# A minibinder for a thioredoxin-like fold protein

Our target is a thioredoxin-like fold domain-containing protein from Pseudomonadota.

Target sequence: MRPLKESLAGLALAALLMLGAAPARSTDLPPAADLRAEADLRAEAEQARRQGGPLIVIYSRRDCKYCETVKRDYLQPLTANPRYRQQVLVRQINQDSAAPLTDFRGQPSSHARFAADEKIKLVPVVAFYGPNGRRLAEPIVGARLPDFYQGYLEEAIEQSIGALQAR

Starting binder sequence: DSKEELWKKIEKILKKYGISEEKRKKAKLFFEDALKQGYMRAFMKYIAKLMGNKKIFDELEKVYKEYKKQ

Structure prediction before any mutation:
């Protein structure tokens, strides 16, 4: 992983302190949140590879309005888009949740623990995984200029498909 | 090979294709973010779509490839 992703930790820390452990129905935008919570990263990364594309993970938390915007406006449409719907899997990890998941090595973990292991500070982060947790493209980190988010997403998917086809 | 030198070459191409100063200011913001995050191809596609002209993409890509060799 490049050090550039780690350089964003400073911005994340300030935002994370503000967001604390707030209980939240306030994240209940109309459910564009049909994105399934991740449960088994190892199995789903392999399923995505068999389909020819990445496992896309959005890291989110309660009370994150921009996370809901990214899910609703950019990620949910992938599941309906004929170009992408058969090539990608889209899942959600909640950095503030103790919900269990199986990590890329088949070991028990949780959403919060796995997000911390991946050094997720600010949300949203959209990451692109292949088998064994290989990062297939640079994650899309934090609040991007909204006008350009779709372009980053499409480029990351194309890079991920290319990386899976290499060798 | 400074980011500023790369931008100067890119902006010269944008001016050649008649992109307005207002649009070049927005393009600079996108350029800076895309370069930092590793998504310069998204930036070049944006410019080509803005102009309706794939030839500008080829010119931008050539300049960026030279920058990356350093």
């Amino acid at each position: 992983m490049r050090p550039l992703k780690e350089s964003l930790a400073g911005l994340a820390l300030a935002a994370l302190l503000m967001l604390g452990a707030a209980p939240a129905r306030s994240t209940d935008l109309p459910p564009a949140a049909d994105l399934r919570a991740e449960a088994d990263l190892r199995a789903e990364a392999e399923q995505a590879r068999r389909q020819g594309g990445p496992l896309i993970v959005i890291y989110s938390r309660r009370d994150c309005k921009y996370c809901e915007t990214v899910k609703r406006d950019y990620l949910q449409p992938l599941t309906a888009n004929p170009r992408y719907r058969q090539q990608v899997l889209v899942r959600q990890i909640n950095q503030d949740s103790a919900a269990p998941l199986t990590d890329f090595r088949g070991q028990p973990s949780s959403h919060a623990r796995f997000a911390a292991d991946e050094k997720i500070k600010l949300v949203p982060v959209v990451a692109f995984y292949g088998p064994n947790g290989r990062r297939l493209a640079e994650p899309i980190v934090g609040a991007r200029l909204p006008d350009f988010y779709q372009g980053y997403l499409e480029e990351a998917i194309e890079q991920s498909i290319g990386a899976l086809q290499a060798r | 090979d400074s980011k500023e030198e790369l931008w100067k070459k890119i902006e010269k191409i944008l001016k050649k294709y008649g992109i307005s100063e207002e649009k070049r200011k927005k393009a600079k913001l996108f350029f800076e973010d895309a370069l930092k995050q590793g998504y310069m191809r998204a930036f070049m596609k944006y410019i080509a779509k803005l102009m309706g002209n794939k030839k500008i993409f080829d010119e931008l890509e050539k300049v960026y490839k030279e920058y990356k060799k350093q």

Every structure and binding outcome here is a computed prediction, and none has been measured.

## Around the target's Tyr152

We begin in the binder's second helix with phenylalanine 30 to valine, and predicted affinity is far lower. Phe30 rests against the target's Phe148 and Tyr152; with valine, the model finds no convincing way to dock the binder. Presumably the smaller side chain gives up aromatic contact that this sequence needs. The starting binder remains the template, our best design so far and the one we build on.

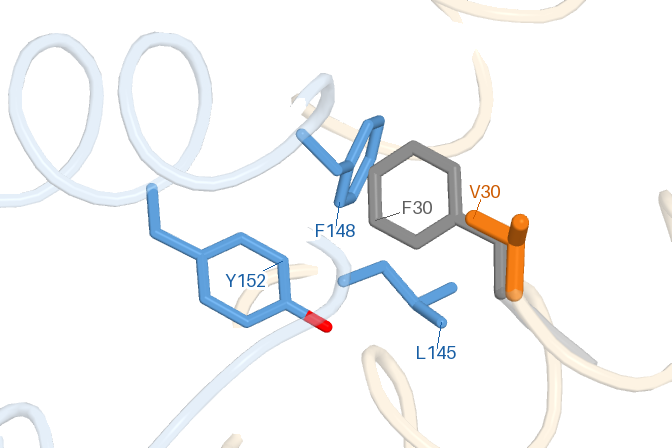
Phenylalanine 30 to valine beside target Leu145, Phe148 and Tyr152, with the old side chain gray, the new one orange and target residues blue. Dashes in these pictures mark polar contacts in a single prediction; the text follows the consensus of the predictions, so the two can differ.

In the binder's third helix, we change alanine 42 to threonine. The predicted effect is strongly negative. Ala42 sits against the target's Gly151 and Tyr152, and after the substitution the binder's placement is uncertain. A branched, polar side chain may fit poorly in this template, so we leave it aside.

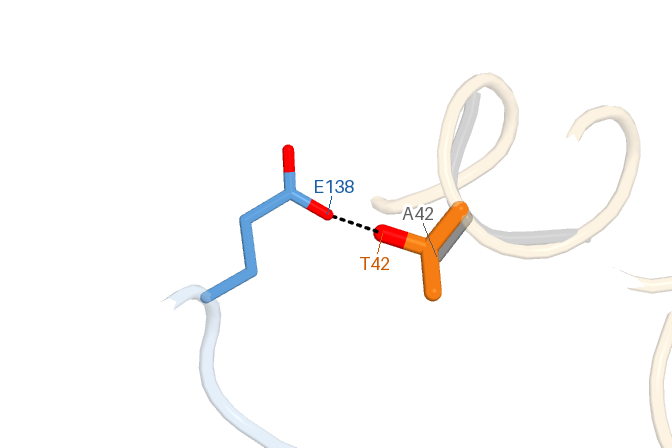
Alanine 42 to threonine, with target Glu138 drawn and the old binder overlaid on the new pose.

Next comes aspartate 33 to glutamate, in the second helix, and this design is much less likely to bind, by the model. Asp33 makes a salt bridge to the target's Arg144 and a hydrogen bond to its Tyr152. Glutamate keeps the charge but yields no reliable complex, which suggests that length matters too.

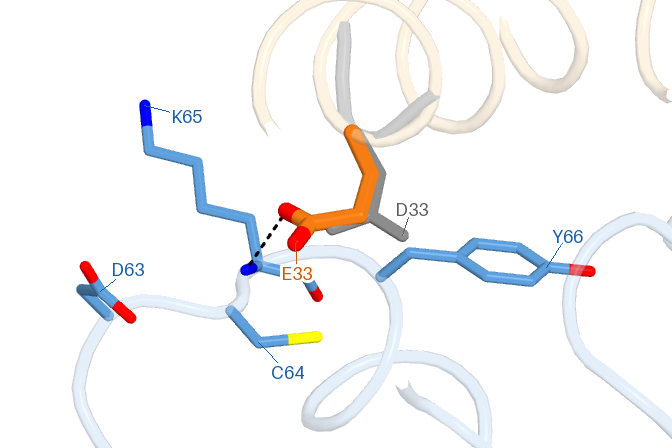
Aspartate 33 to glutamate, with target Asp63 through Tyr66 drawn and the old binder overlaid on the new pose.

In the loop between those helices, tyrosine 39 to leucine lowers predicted affinity. Tyr39 hydrogen-bonds to the backbone of the target's Glu138 and nestles among target Glu138, Tyr152, Glu155 and Ala156. Leucine has neither the hydroxyl nor the broad ring, a plausible reason for the loss, though its own contacts are too uncertain to read.

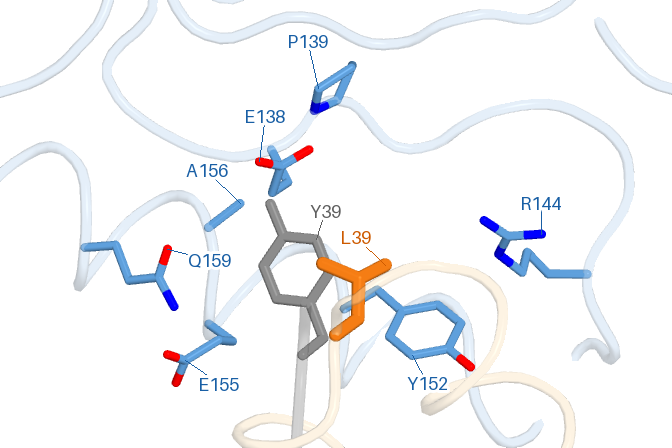
Tyrosine 39 to leucine, among target residues including Glu138, Tyr152, Glu155 and Ala156.

Now we take aspartate 33 to tryptophan, and the predicted effect is strongly negative. A bulky, neutral ring cannot replace the salt bridge to the target's Arg144, and the model cannot settle on a placement. Together with the glutamate result, this points to a preference for a short acid.

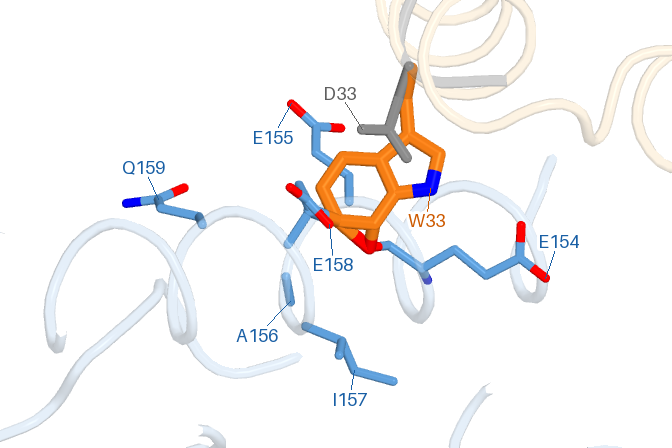
Aspartate 33 to tryptophan, with target Glu154 through Gln159 drawn and the old binder overlaid on the new pose.

## The binder's loop and its flanking helices

Let's combine glutamine 37 to asparagine, tyrosine 39 to arginine and lysine 45 to glycine. Predicted affinity is far lower. In the template, Gln37 leans on the target's Arg144, Tyr39 bonds to the target backbone, and Lys45 forms salt bridges with target Glu155 and Glu158. The new design has no dependable bound structure. Lost contacts or a helix loosened by glycine could contribute, but we cannot separate them.

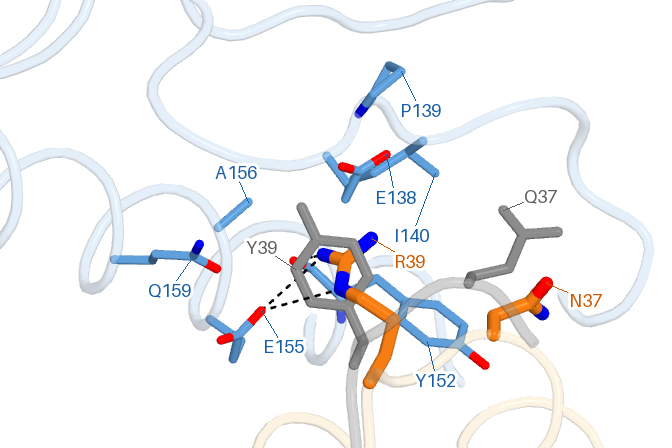
Tyrosine 39 to arginine and glutamine 37 to asparagine, with target residues including Glu138, Tyr152 and Glu155.

Now we combine glycine 38 to lysine, alanine 42 to threonine and methionine 51 to lysine. This design is more likely to bind, by the model. In the loop, Gly38 only grazes the target's Gln159, whereas Lys38 lies against its oppositely charged Glu138. Thr42 keeps alanine's contacts with target Gly151 and Tyr152, and adds hydrogen bonds to the Gly151 backbone and to target Glu155. Binder position 51 has no lasting target contact before or after.

Elsewhere, the binder's Gln37 gains contact with target Tyr152, its Arg41 gains a backbone hydrogen bond with target Glu155, and its Lys26 loses a salt bridge to target Asp147. Remember that threonine alone is strongly unfavorable, so its value seems to depend on its companions. All three substitutions go into the new template.

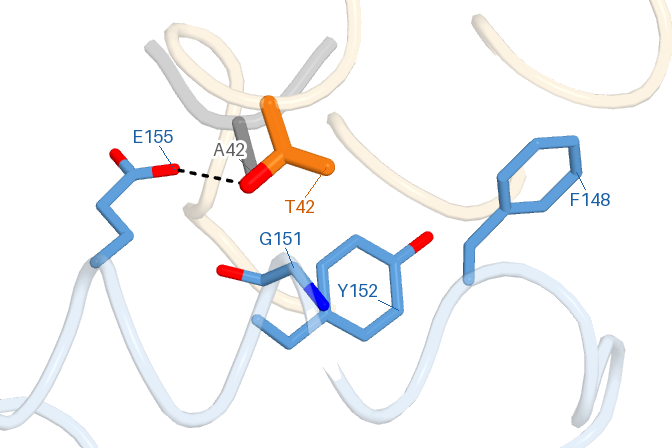
Alanine 42 to threonine, with target Phe148, Gly151, Tyr152 and Glu155.

With leucine 29 to arginine, in the second helix, the predicted effect is negative. Leu29 just brushes the target's Leu145, Arg29 finds no consistent partner, and the backbone hydrogen bond between binder Arg41 and target Glu155 disappears. The binder may be shifting slightly. We keep leucine.

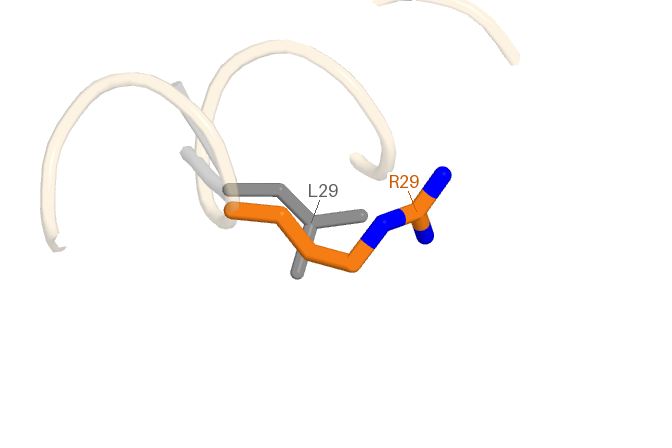
Leucine 29 to arginine, with no target residue near enough to draw.

Our next design carries alanine 34 to leucine, lysine 45 to arginine and tyrosine 46 to isoleucine, and its predicted affinity is much lower. The template's Ala34 lies against target Tyr152 and shares a backbone hydrogen bond with it, Lys45 pairs with target Glu158, and Tyr46 meets target Phe148. Leucine may crowd a tight spot, and isoleucine removes an aromatic partner, but without a trustworthy complex these remain guesses.

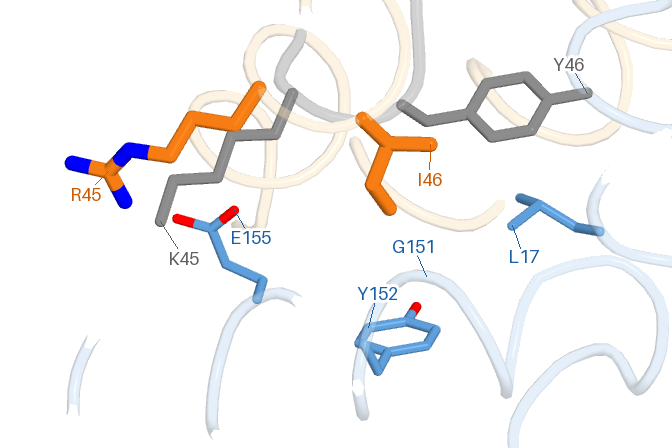
Tyrosine 46 to isoleucine and lysine 45 to arginine, with target Leu17, Gly151, Tyr152 and Glu155 drawn and the old binder overlaid on the new pose.

## Along the binder's second helix

Take phenylalanine 30 to glycine, aspartate 33 to asparagine and glutamine 37 to valine. By the model, this design is far less likely to bind. It removes the ring facing target Phe148 and Tyr152, the charge paired with target Arg144, and the glutamine that now hydrogen-bonds to the backbone of target Val141. No clear docking emerges, and we cannot blame any one substitution.

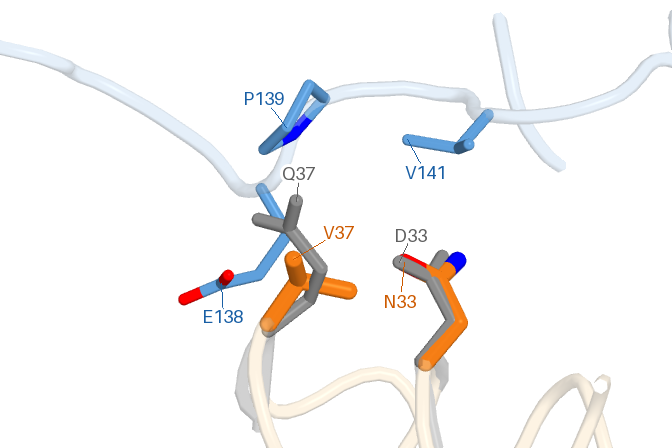
Aspartate 33 to asparagine and glutamine 37 to valine, with target Glu138, Pro139 and Val141 drawn and the old binder overlaid on the new pose.

We try phenylalanine 30 to valine on the current template, and predicted affinity is higher. Where Phe30 touches both target Phe148 and Tyr152, Val30 touches only Phe148, and the binder's Thr42 now reaches that ring too. The same substitution is very costly in the starting binder. Perhaps the hydrogen bonds gained since then make the large ring dispensable, while valine leaves more room for threonine. Val30 joins the template.

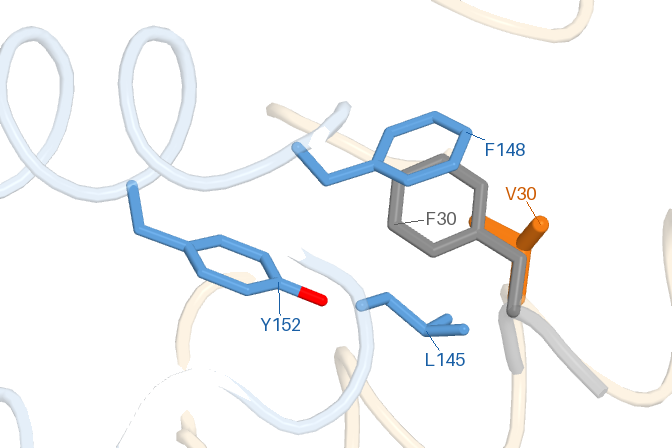
Phenylalanine 30 to valine, with target Leu145, Phe148 and Tyr152.

## The loop and positions beyond the interface

For lysine 38 to tyrosine, the predicted effect is strongly negative. Lys38 lies against the target's Glu138, and with tyrosine the model cannot place the binder with any certainty. A flexible, positive side chain probably suits that acidic neighbor better than a neutral ring.

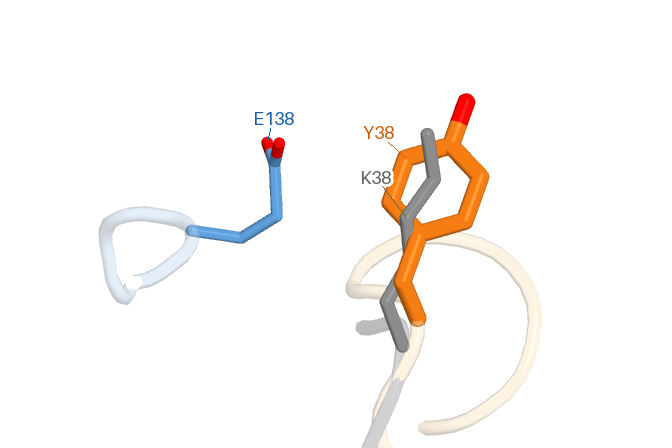
Lysine 38 to tyrosine, with target Glu138.

In the first helix, isoleucine 10 to valine leaves predicted affinity about the same. Neither residue keeps contact with the target, and the binder seems to tolerate the small trim. The template retains isoleucine.

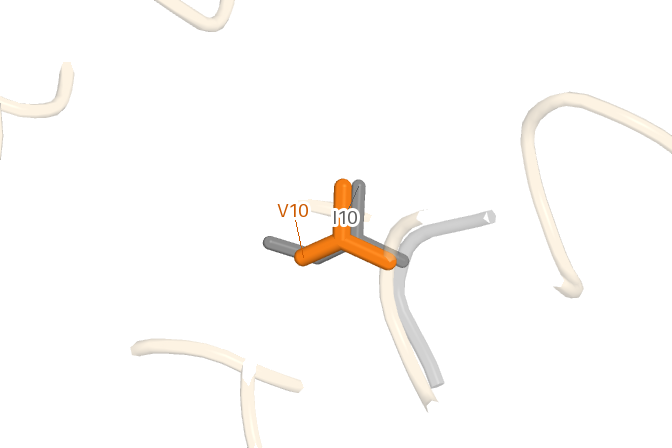
Isoleucine 10 to valine, with no target residue near enough to draw.

Now consider isoleucine 10 to phenylalanine, lysine 38 to glycine and threonine 42 to alanine. The design is much less likely to bind, by the model. Phe10 makes no lasting target contact, and Gly38 loses touch with target Glu138. Ala42 still meets target Gly151 and Tyr152, but threonine's hydrogen bonds and its contact with target Phe148 are gone. Binder Asp33 also parts from target Leu145. This fits a useful role for Lys38 and Thr42, which we keep, although Phe10 might also disturb the binder's fold.

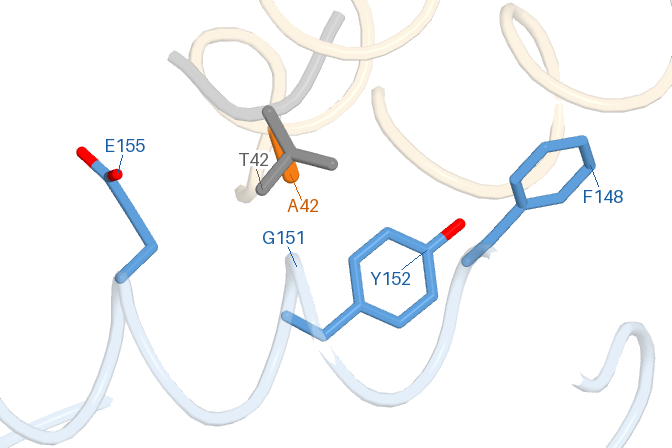
Threonine 42 to alanine, with target Phe148, Gly151, Tyr152 and Glu155.

In the third helix, we change methionine 44 to arginine, and the predicted effect is positive. Neither side chain consistently touches the target, so the contacts do not explain the gain. We carry Arg44 into the template.

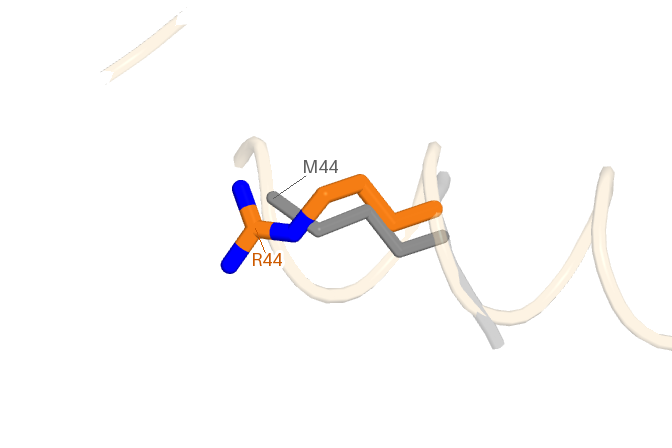
Methionine 44 to arginine, with no target residue near enough to draw.

With lysine 36 to histidine, glutamine 37 to arginine and tyrosine 39 to isoleucine, predicted affinity is far lower. The template's Lys36 sits against the like-charged target Arg144, so replacing it might ease repulsion, but Arg37 could put another positive charge there. We also remove Gln37 and Tyr39, which hydrogen-bond to the target backbone at Val141 and Glu138. The new complex is too uncertain to reveal a cause, and the template stands.

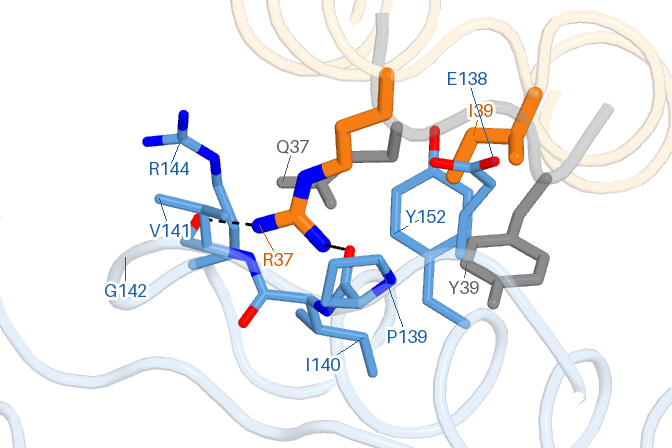
Tyrosine 39 to isoleucine and glutamine 37 to arginine, with target residues including Glu138, Val141, Arg144 and Tyr152.

## The interface as a whole

Our best design carries phenylalanine 30 to valine, glycine 38 to lysine, alanine 42 to threonine, methionine 44 to arginine and methionine 51 to lysine. Its predicted affinity is far higher than the starting binder's, and its interface is modelled with confidence.

Final binder sequence: DSKEELWKKIEKILKKYGISEEKRKKAKLVFEDALKQKYMRTFRKYIAKLKGNKKIFDELEKVYKEYKKQ

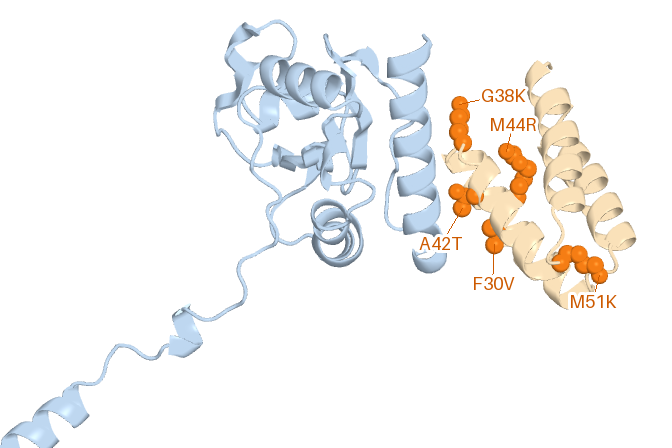
The whole final complex, with the target pale blue, the binder pale orange and side chains that differ from the start as orange spheres.

So what does this target want? The predictions favor a binder that covers the target helix bearing Phe148, Gly151, Tyr152 and Glu155. On the binder, that means a small Ala34 against Tyr152, a compact hydrophobic Val30 and an aromatic Tyr46 against Phe148, and Thr42 hydrogen-bonding to Gly151 and Glu155. Val30 and Thr42 are favored only in the company of other substitutions, and Ala34 and Tyr46 are never tested alone.

Along the target's neighboring loop, the predictions favor a short acid at binder position 33 for Arg144, a hydrogen-bonding glutamine at 37 for the Val141 backbone, and lysine at 38 with tyrosine at 39 for Glu138. Arginine at 44 also helps, for reasons we cannot see.

They disfavor lengthening the binder's Asp33 or making it aromatic, replacing its Tyr39, and putting tyrosine at 38 or arginine at 29. They also favor retrying a substitution once the residues around it have changed.